Side-chain changes in an antibody Fv modelled against ComFB

The starting design was an antibody Fv that sat against helices and adjoining loops of the competence protein ComFB from Spirochaetota. It made contact mainly through CDR-H2 and CDR-H3 of the heavy chain (HC) and CDR-L3 of the light chain (LC). All structures and shifts in binding were computational predictions, unconfirmed by measurement.

Target sequence: MDVEKNYDLSFLVSDTERMVLEELGRRLDDEIADGLCDCQDCVLDIAALALNRLKPRYHASLMGTLYAHAAEEGEYAESVRQAVAVAISKVKNNPAHS

Starting design: VH: QITLKESGPTLVKPTQTLTLTCSFSGFDPDPPDSLIGWIRQPPGKALEWLALILGNGGYIHTTSLKTRLTISKDTSKNQVVLTMTNMDPVDTATYYCARIKANEKTHSLIFDIWGQGTTVTVSS VL: ELVLTQPPSVSAAPGQKVTISCSGSSSKAEKRVISWYQQLPGTAPKLLIYDNNQRPSGIPDRFSGSKSGTSATLGITGLQTGDEADYYCGTLDLSVVEIVFGGGTELTVL

The two are predicted to dock like this:
């Protein structure tokens, strides 16, 4: 069975991906000004490194997605900030391009 | 009959905090598929979603106003309260509260009943 | 981020048909359902269409909605002068939990 053709996978939502991309968005301008490469490979490498350091959080229901989004989990939110910070440092020291 | 009505100041000075109250009746905001949201509309401009509040008191707000918005619910008074800090002339708008229905089949949020709106001017 | 684009204005004569488009800025819009809101002059918005093509109770069947790909269309037949209003499309960007409205379309009945 072709899962993508038979089911709407856009209903499968990752809190982790959203939070990582939000945190990266908050930091990028300052980090680029401080020497971080802004190319696609470097930015995607940061996102991937951060995501791979975090426990995944997925939701398949609308209300589950809304309640999870509204819930502020201090430890998890801090883990996201730390994972993004570590990923930025790693890519600054070893850029993904060339 | 379901009703929502916005109340609060009509004039606010720059940097002040705006507090708006949505008084509602005729529905239970605690069921998982029935929510209350805030929308604003600057004069002559488009609708802009601000926030929504969930049955348990948790809330979600538009990313651009995240640091300025707080929303709370007082179920005993059938009221939802929106607070927006550091008001600026660009925040001049008509502010609406609305009931939102969640549809799990389509994963959609539907603003099905709106209040009449309250106009807030931000001016020195 | 998802943007919904509408024409700023449309016009037609009484009794005619008009369509109002709502175009999503990214492939995210392809799977999302669209709602339409009518705002008569000096009044609050009113739900007109939800889930692409569903009418709430009290909305006459001369209002219709459809969607193909990332574009949605509101259709109004048998135009009346009382249909002069602003029309907004709206959707939920589920991946970031952001509610998005189009820029609005002013309908004039000439």
């Amino acid at each position: 069975m072709d899962v993508e053709k038979n089911y709407d996978l856009s209903f499968l939502v990752s809190d982790t991906e959203r939070m990582v991309l939000e945190e990266l968005g908050r930091r990028l301008d300052d980090e680029i000004a401080d020497g971080l490469c802004d190319c696609q490979d470097c930015v995607l490498d940061i996102a991937a490194l951060a995501l791979n350091r975090l426990k995944p959080r997925y939701h398949a229901s609308l209300m589950g997605t809304l309640y999870a989004h509204a819930a502020e989990e201090g430890e998890y939110a801090e883990s996201v900030r730390q994972a993004v910070a570590v990923a930025i440092s790693k890519v600054k020291n070893n850029p993904a391009h060339s | 009959q379901i009703t929502l009505k916005e109340s609060g100041p009509t004039l606010v000075k720059p940097t002040q905090t705006l507090t708006l109250t949505c008084s509602f009746s005729g529905f239970d905001p605690d069921p998982p598929d029935s929510l209350i949201g805030w929308i604003r509309q600057p004069p002559g401009k488009a609708l802009e979603w601000l926030a929504l509040i969930l049955g348990n008191g948790g809330y979600i707000h538009t990313t651009s106003l995240k640091t300025r918005l707080t929303i709370s619910k007082d179920t005993s008074k059938n009221q939802v309260v929106l607070t927006m800090t550091n008001m600026d002339p660009v925040d001049t708008a008509t502010y609406y509260c609305a009931r939102i229905k969640a549809n799990e089949k389509t994963h959609s949020l539907i603003f099905d009943i709106w209040g009449q709106g309250t106009t807030v001017t931000v001016s020195s | 981020e998802l943007v919904l684009t509408q024409p700023p204005s449309v016009s037609a004569a009484p009794g005619q048909k008009v369509t109002i488009s709502c175009s999503g800025s990214s492939s995210k819009a392809e799977k999302r359902v669209i709602s339409w809101y009518q705002q008569l002059p000096g009044t609050a918005p009113k739900l007109l269409i939800y889930d692409n093509n569903q009418r709430p109770s009290g909305i006459p069947d001369r209002f219709s909605g459809s969607k193909s790909g990332t574009s949605a269309t509101l259709g109004i037949t048998g135009l009346q002068t009382g249909d002069e209003a602003d029309y907004y499309c709206g959707t939920l960007d589920l991946s970031v939990v952001e509610i998005v409205f189009g820029g609005g379309t002013e309908l004039t009945v000439l």

Binder residues are marked HC or LC and numbered sequentially along each chain; unmarked residues belong to the target. HC Glu104 and HC His107 hydrogen-bonded to the target backbone between Ala60 and Met63, while HC Leu54, HC Ile60 and HC Leu109 gathered around Leu66. LC Leu94 lay against Phe11 and Val13. Each round altered the parent sequence, meaning the best design up to that point.

Round 1 introduced LC Val96Thr, where the valine grazed Arg18 and His69. With this change, the binder was predicted to hold the target about as firmly, and the parent sequence stood. Threonine, similar in size, made the same marginal contacts.

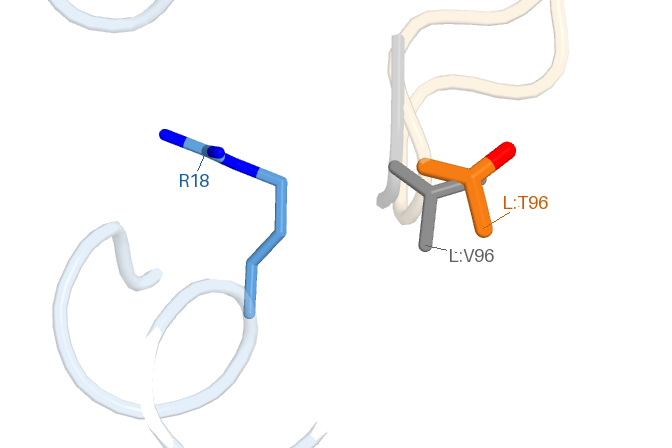
LC Val96Thr beside Arg18, with the old side chain in gray, the new one in orange and the target in blue. Dashes in these pictures mark polar contacts in a single prediction; only those that persist from model to model count as bonds in the text.

In round 2, HC Glu104Met replaced a glutamate that rested on Ser61 and Leu62 and hydrogen-bonded to the backbone of Leu62 and Met63. The modelled hold loosened greatly, and the binder could not be placed reliably. Methionine lacks the carboxylate that probably anchored this loop.

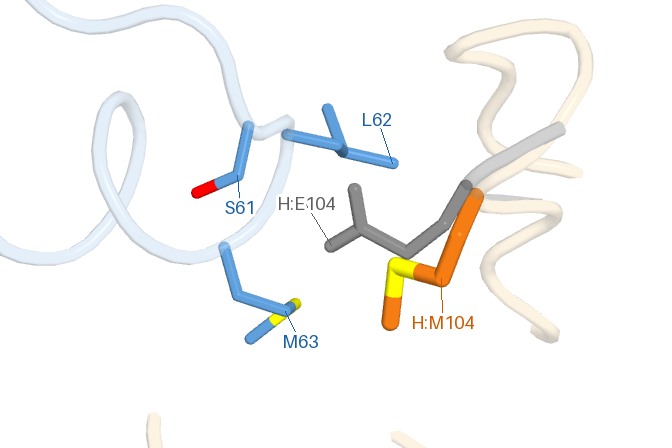
HC Glu104Met with Ser61, Leu62 and Met63.

Round 3 tested HC Asn103Glu at a position that only brushed Leu62. Next to the parent sequence, the variant was predicted to bind about equally well and was not kept. The glutamate remained just as peripheral.

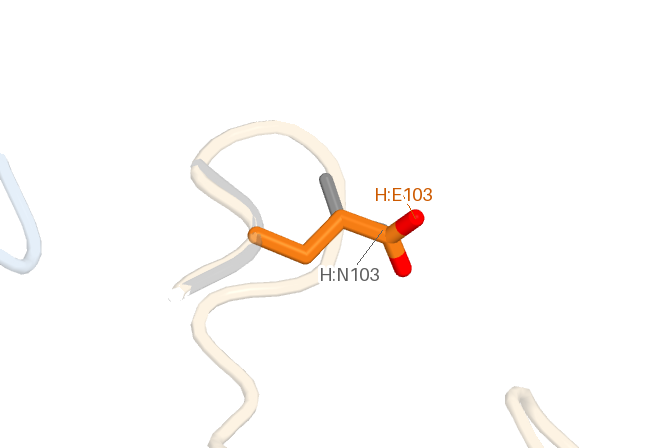
HC Asn103Glu, with no target residue near enough to draw.

Round 4 returned to the valine grazing Arg18 and His69 with LC Val96Trp. The change won on predicted binding and entered the parent sequence. Tryptophan lay against Arg18 and Glu22, and HC Leu35 gained contact with Met63. The broad indole presumably reached helix surface that valine and threonine were too short to cover.

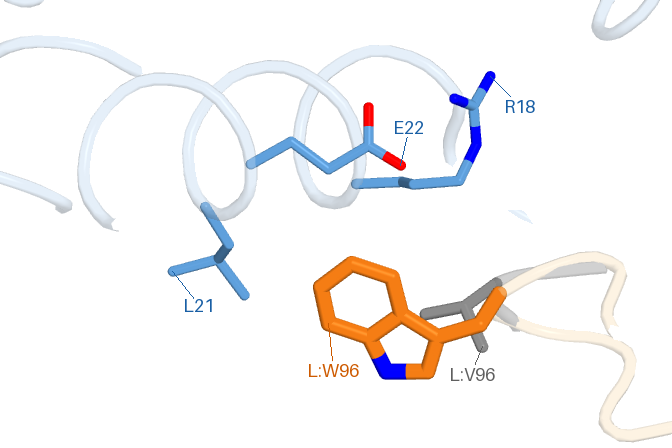
LC Val96Trp with Arg18, Leu21 and Glu22.

Round 5 combined HC Gly58Ile + HC His107Asn. The glycine scarcely met Ala70, whereas the histidine contacted Phe11, Ser61 and Leu62 and hydrogen-bonded to the Ala60 backbone. With both changes, the binder was predicted to hold far less firmly. No dependable arrangement emerged, and either substitution could have been responsible.

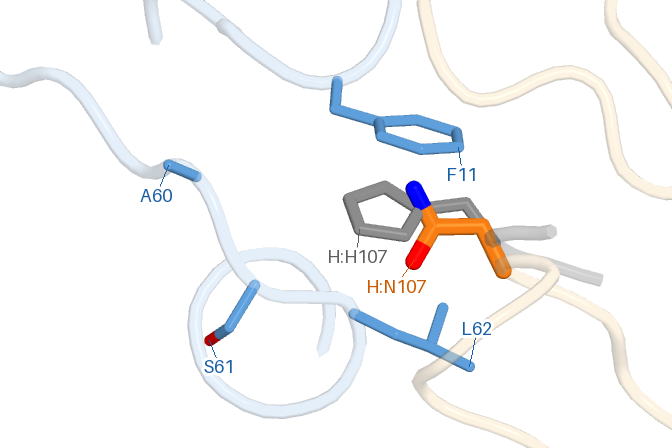
HC His107Asn with Phe11, Ala60, Ser61 and Leu62.

In round 6, HC Tyr59Ile + HC His107Phe replaced a tyrosine skimming Ala70 and the same histidine. The computed hold loosened sharply. Isoleucine stayed marginal, and phenylalanine kept the ring contacts but not the Ala60 bond. HC Ile60, LC Leu94 and LC Trp96 lost their packing against Ala70, Phe11 and Arg18, respectively. Histidine may have fitted because it combines a ring with hydrogen bonding, although neither round isolated it.

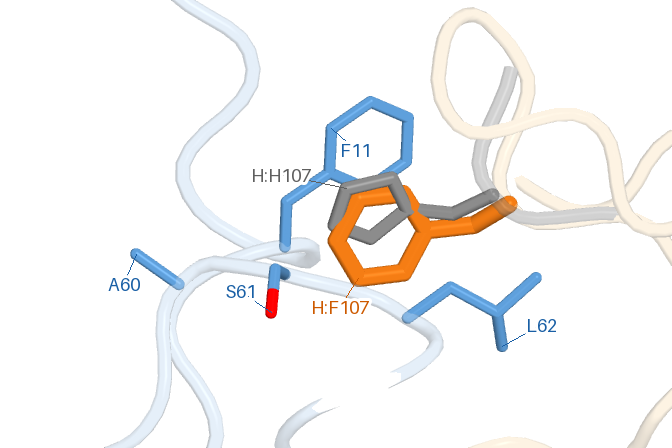
HC His107Phe with Phe11, Ala60, Ser61 and Leu62.

Round 7 made LC Ser95Tyr, where serine lightly touched Val13 and Arg18. The variant was predicted to bind better and became the parent sequence. Tyrosine packed against Glu17 and Arg18 and hydrogen-bonded to Glu17. Covering more of this helix apparently outweighed the loss of packing between HC Leu35 and Met63.

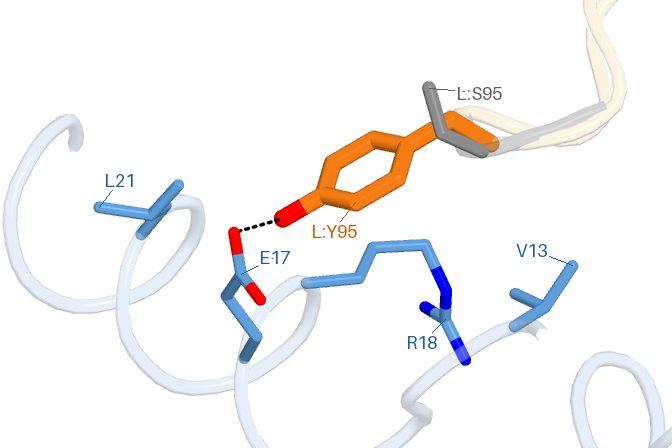
LC Ser95Tyr with Val13, Glu17, Arg18 and Leu21.

In round 8, LC Trp96Asp replaced the indole, which by then spanned Arg18, Leu21 and Glu22. The change lost heavily on predicted binding. Aspartate gave up that packing and put a negative charge near Glu22, probably adding repulsion. Elsewhere, the HC Gly55 backbone gained a hydrogen bond to Tyr67, while HC His107 lost one to the Leu62 backbone.

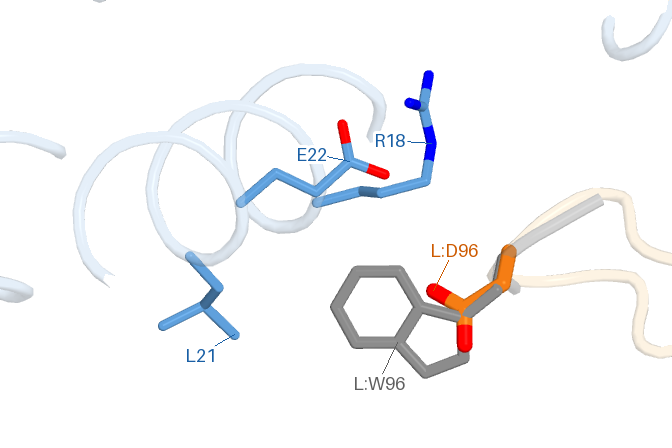
LC Trp96Asp with Arg18, Leu21 and Glu22.

Round 9 reverted the same tryptophan through LC Trp96Val. With valine restored, the modelled binder held the target less firmly. Valine packed against Arg18 alone, and a new bond from LC Tyr95 to the Arg18 backbone apparently did not compensate. The milder penalty than with aspartate was consistent with lost coverage but no charge conflict.

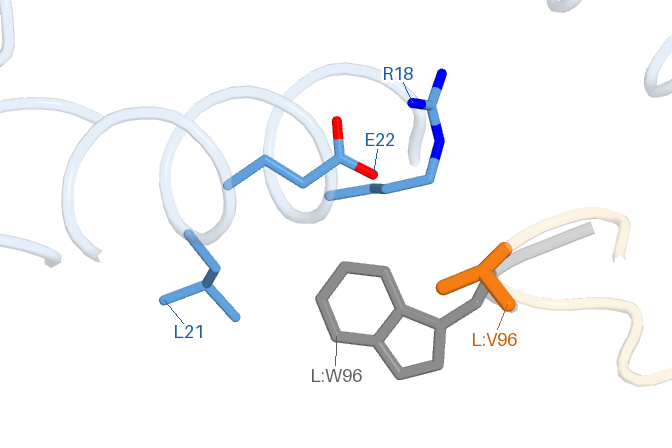
LC Trp96Val with Arg18, Leu21 and Glu22.

Round 10 paired LC Tyr95Phe + LC Val97Gly. The tyrosine had bonded to Glu17 and lain against it and Arg18, while the valine rested on His69. The predicted hold tightened, and both changes were carried forward. Phenylalanine gave up the Glu17 bond but extended its packing to Leu21, the backbone at LC positions 95 to 97 hydrogen-bonded to His69, and LC Leu94 reached Thr65. Flexible glycine may have let the loop settle while the less polar ring suited Leu21, but their contributions were not separated.

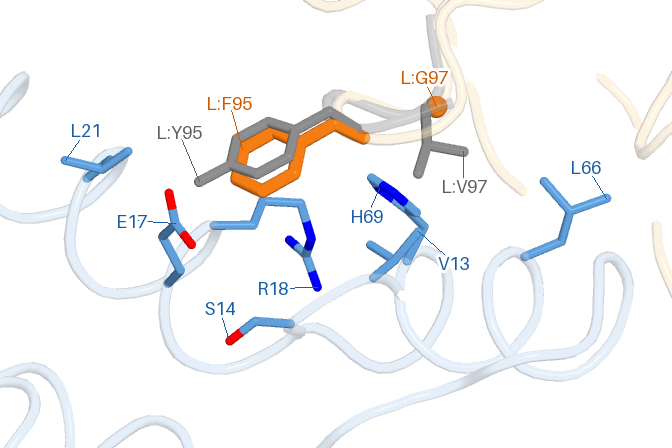
LC Tyr95Phe + LC Val97Gly with neighbours including Glu17, Arg18, Leu21 and His69.

Round 11 examined LC Leu94Gln, where leucine contacted Phe11, Val13 and Thr65. The variant was predicted to bind worse than the parent sequence. Glutamine reached Leu62 and hydrogen-bonded to Thr65 and, through its backbone, to His69, but it left Phe11. LC Trp96 also lost its His69 bond, and LC Lys31 its contact with Ser10. The new polar bonds seemed a poor exchange for hydrophobic packing.

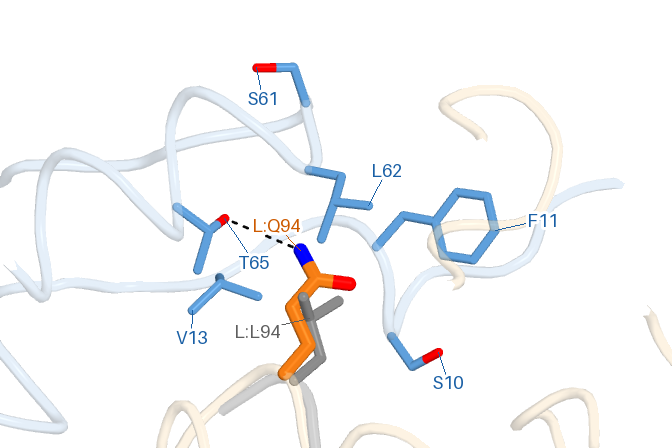
LC Leu94Gln with neighbours including Phe11, Val13, Leu62 and Thr65.

In round 12, LC Phe95Arg replaced the residue that covered Glu17, Arg18 and Leu21 and bonded through its backbone to His69. The change lost by a wide margin on computed binding. Arginine formed a salt bridge with Glu17 but kept none of those interactions, suggesting that ring packing mattered more here than charge pairing.

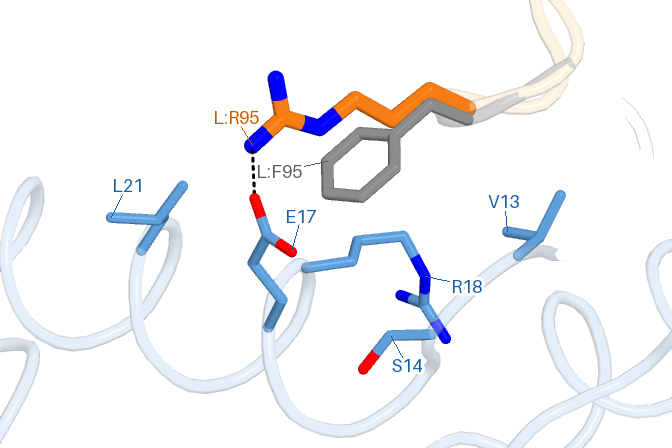
LC Phe95Arg with Val13, Ser14, Glu17, Arg18 and Leu21.

Round 13 applied LC Phe95Arg + LC Trp96Thr to the rings that together covered Glu17, Arg18, Leu21 and Glu22. With this pair, the binder was expected to hold far less firmly. Both backbone bonds to His69 survived, but the packing at both positions vanished, as did that of HC Pro31 on Met63 and LC Leu94 on Thr65. Backbone bonding alone appeared insufficient.

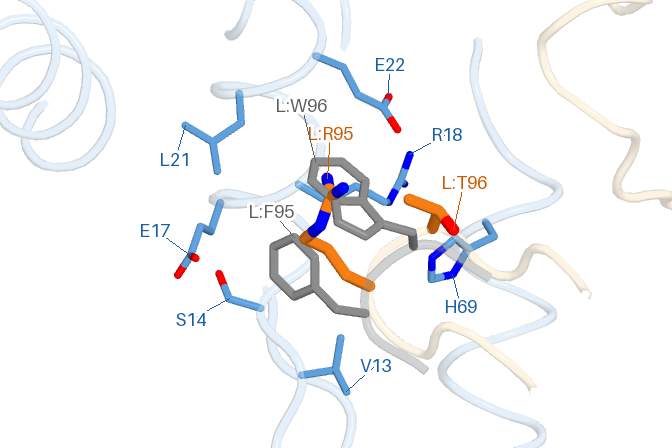
LC Phe95Arg + LC Trp96Thr with neighbours including Glu17, Arg18, Leu21, Glu22 and His69.

Round 14 introduced HC Thr106Asn at a site in glancing contact with Phe11. The predicted hold stayed about level, and the parent sequence was retained. Asparagine was equally marginal, and LC Trp96 lost its His69 bond without evident cost.

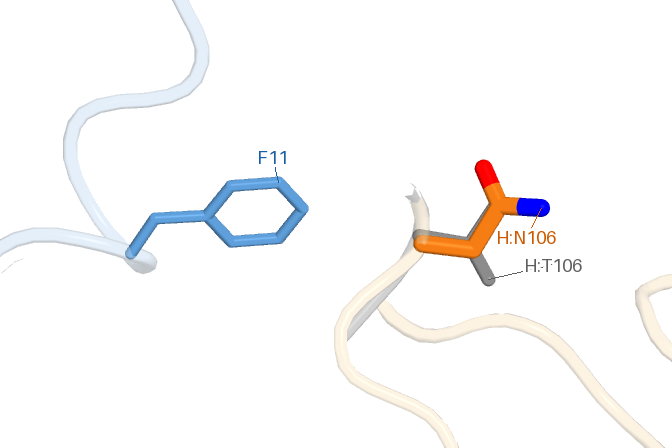
HC Thr106Asn beside Phe11.

Round 15 revisited the asparagine brushing Leu62 with HC Asn103Phe. The variant bound about equally well in the model and was not adopted. Even phenylalanine hardly reached Leu62, suggesting that this position contributed little. The LC Trp96 bond to His69 and the LC Lys31 contact with Ser10 both lapsed.

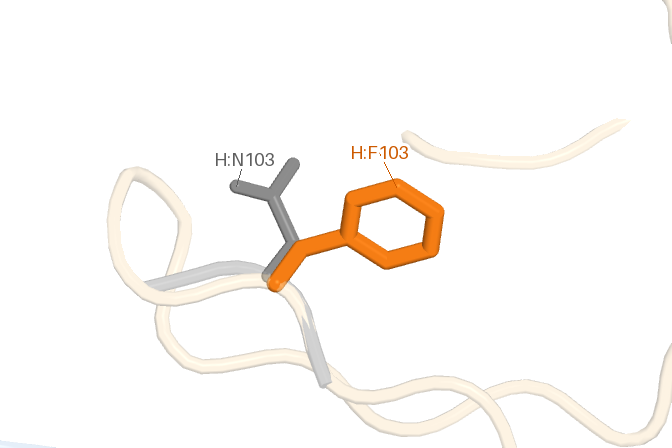
HC Asn103Phe, with no target residue near enough to draw.

In round 16, LC Trp96Leu + LC Gly97Ser replaced the tryptophan on Arg18, Leu21 and Glu22 and the adjacent glycine, both backbone-bonded to His69. The pair lost on predicted binding. Leucine packed only against Arg18, while serine touched His69 and bonded to it through its side chain instead. LC Phe95 gained a backbone bond to Arg18, and LC Leu94 left Thr65. Reduced helix coverage was a plausible cause, as with valine, although the serine may have contributed.

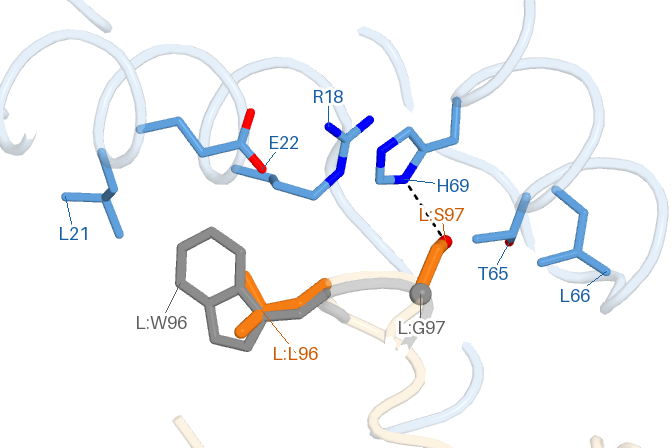
LC Trp96Leu + LC Gly97Ser with neighbours including Arg18, Leu21, Glu22 and His69.

Round 17 combined HC Leu35Phe + HC Tyr59Leu, at positions just touching Met63 and Ala70, respectively. With these changes, the binder was predicted to hold about as firmly, and the parent sequence stood. Leucine remained marginal and phenylalanine packed against Met63, but HC Pro31 left Met63 and LC Lys31 left Ser10, so gains and losses may have cancelled.

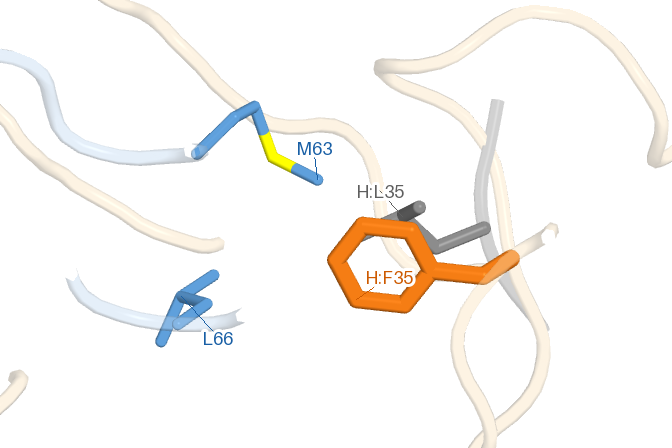
HC Leu35Phe with Met63 and Leu66.

The best design overall came from round 10 and differed from the start by LC Ser95Phe + LC Val96Trp + LC Val97Gly. It was predicted to bind far better than the starting design, and its interface was modelled with confidence.

Final design: VH: QITLKESGPTLVKPTQTLTLTCSFSGFDPDPPDSLIGWIRQPPGKALEWLALILGNGGYIHTTSLKTRLTISKDTSKNQVVLTMTNMDPVDTATYYCARIKANEKTHSLIFDIWGQGTTVTVSS VL: ELVLTQPPSVSAAPGQKVTISCSGSSSKAEKRVISWYQQLPGTAPKLLIYDNNQRPSGIPDRFSGSKSGTSATLGITGLQTGDEADYYCGTLDLFWGEIVFGGGTELTVL

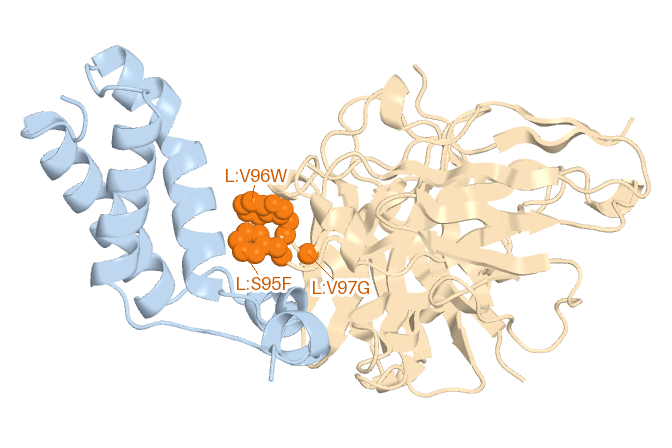
The final complex, with the target in pale blue, the binder in pale orange and the side chains differing from the start as orange spheres.

The predictions favoured aromatic side chains at LC positions 95 and 96, covering the helix face of Glu17, Arg18, Leu21 and Glu22. Glycine at LC position 97, introduced together with LC Phe95, accompanied backbone bonding to His69, and hydrophobic LC Leu94 suited Phe11 and Val13. On the heavy chain, the models favoured keeping the carboxylate of HC Glu104 and probably the imidazole of HC His107 against the backbone from Ala60 to Met63, whereas HC positions 103 and 106 tolerated the changes tried without benefit. They argued against removing those anchors, making LC position 94 polar, or exchanging the CDR-L3 rings for smaller or charged side chains, even where a salt bridge could form.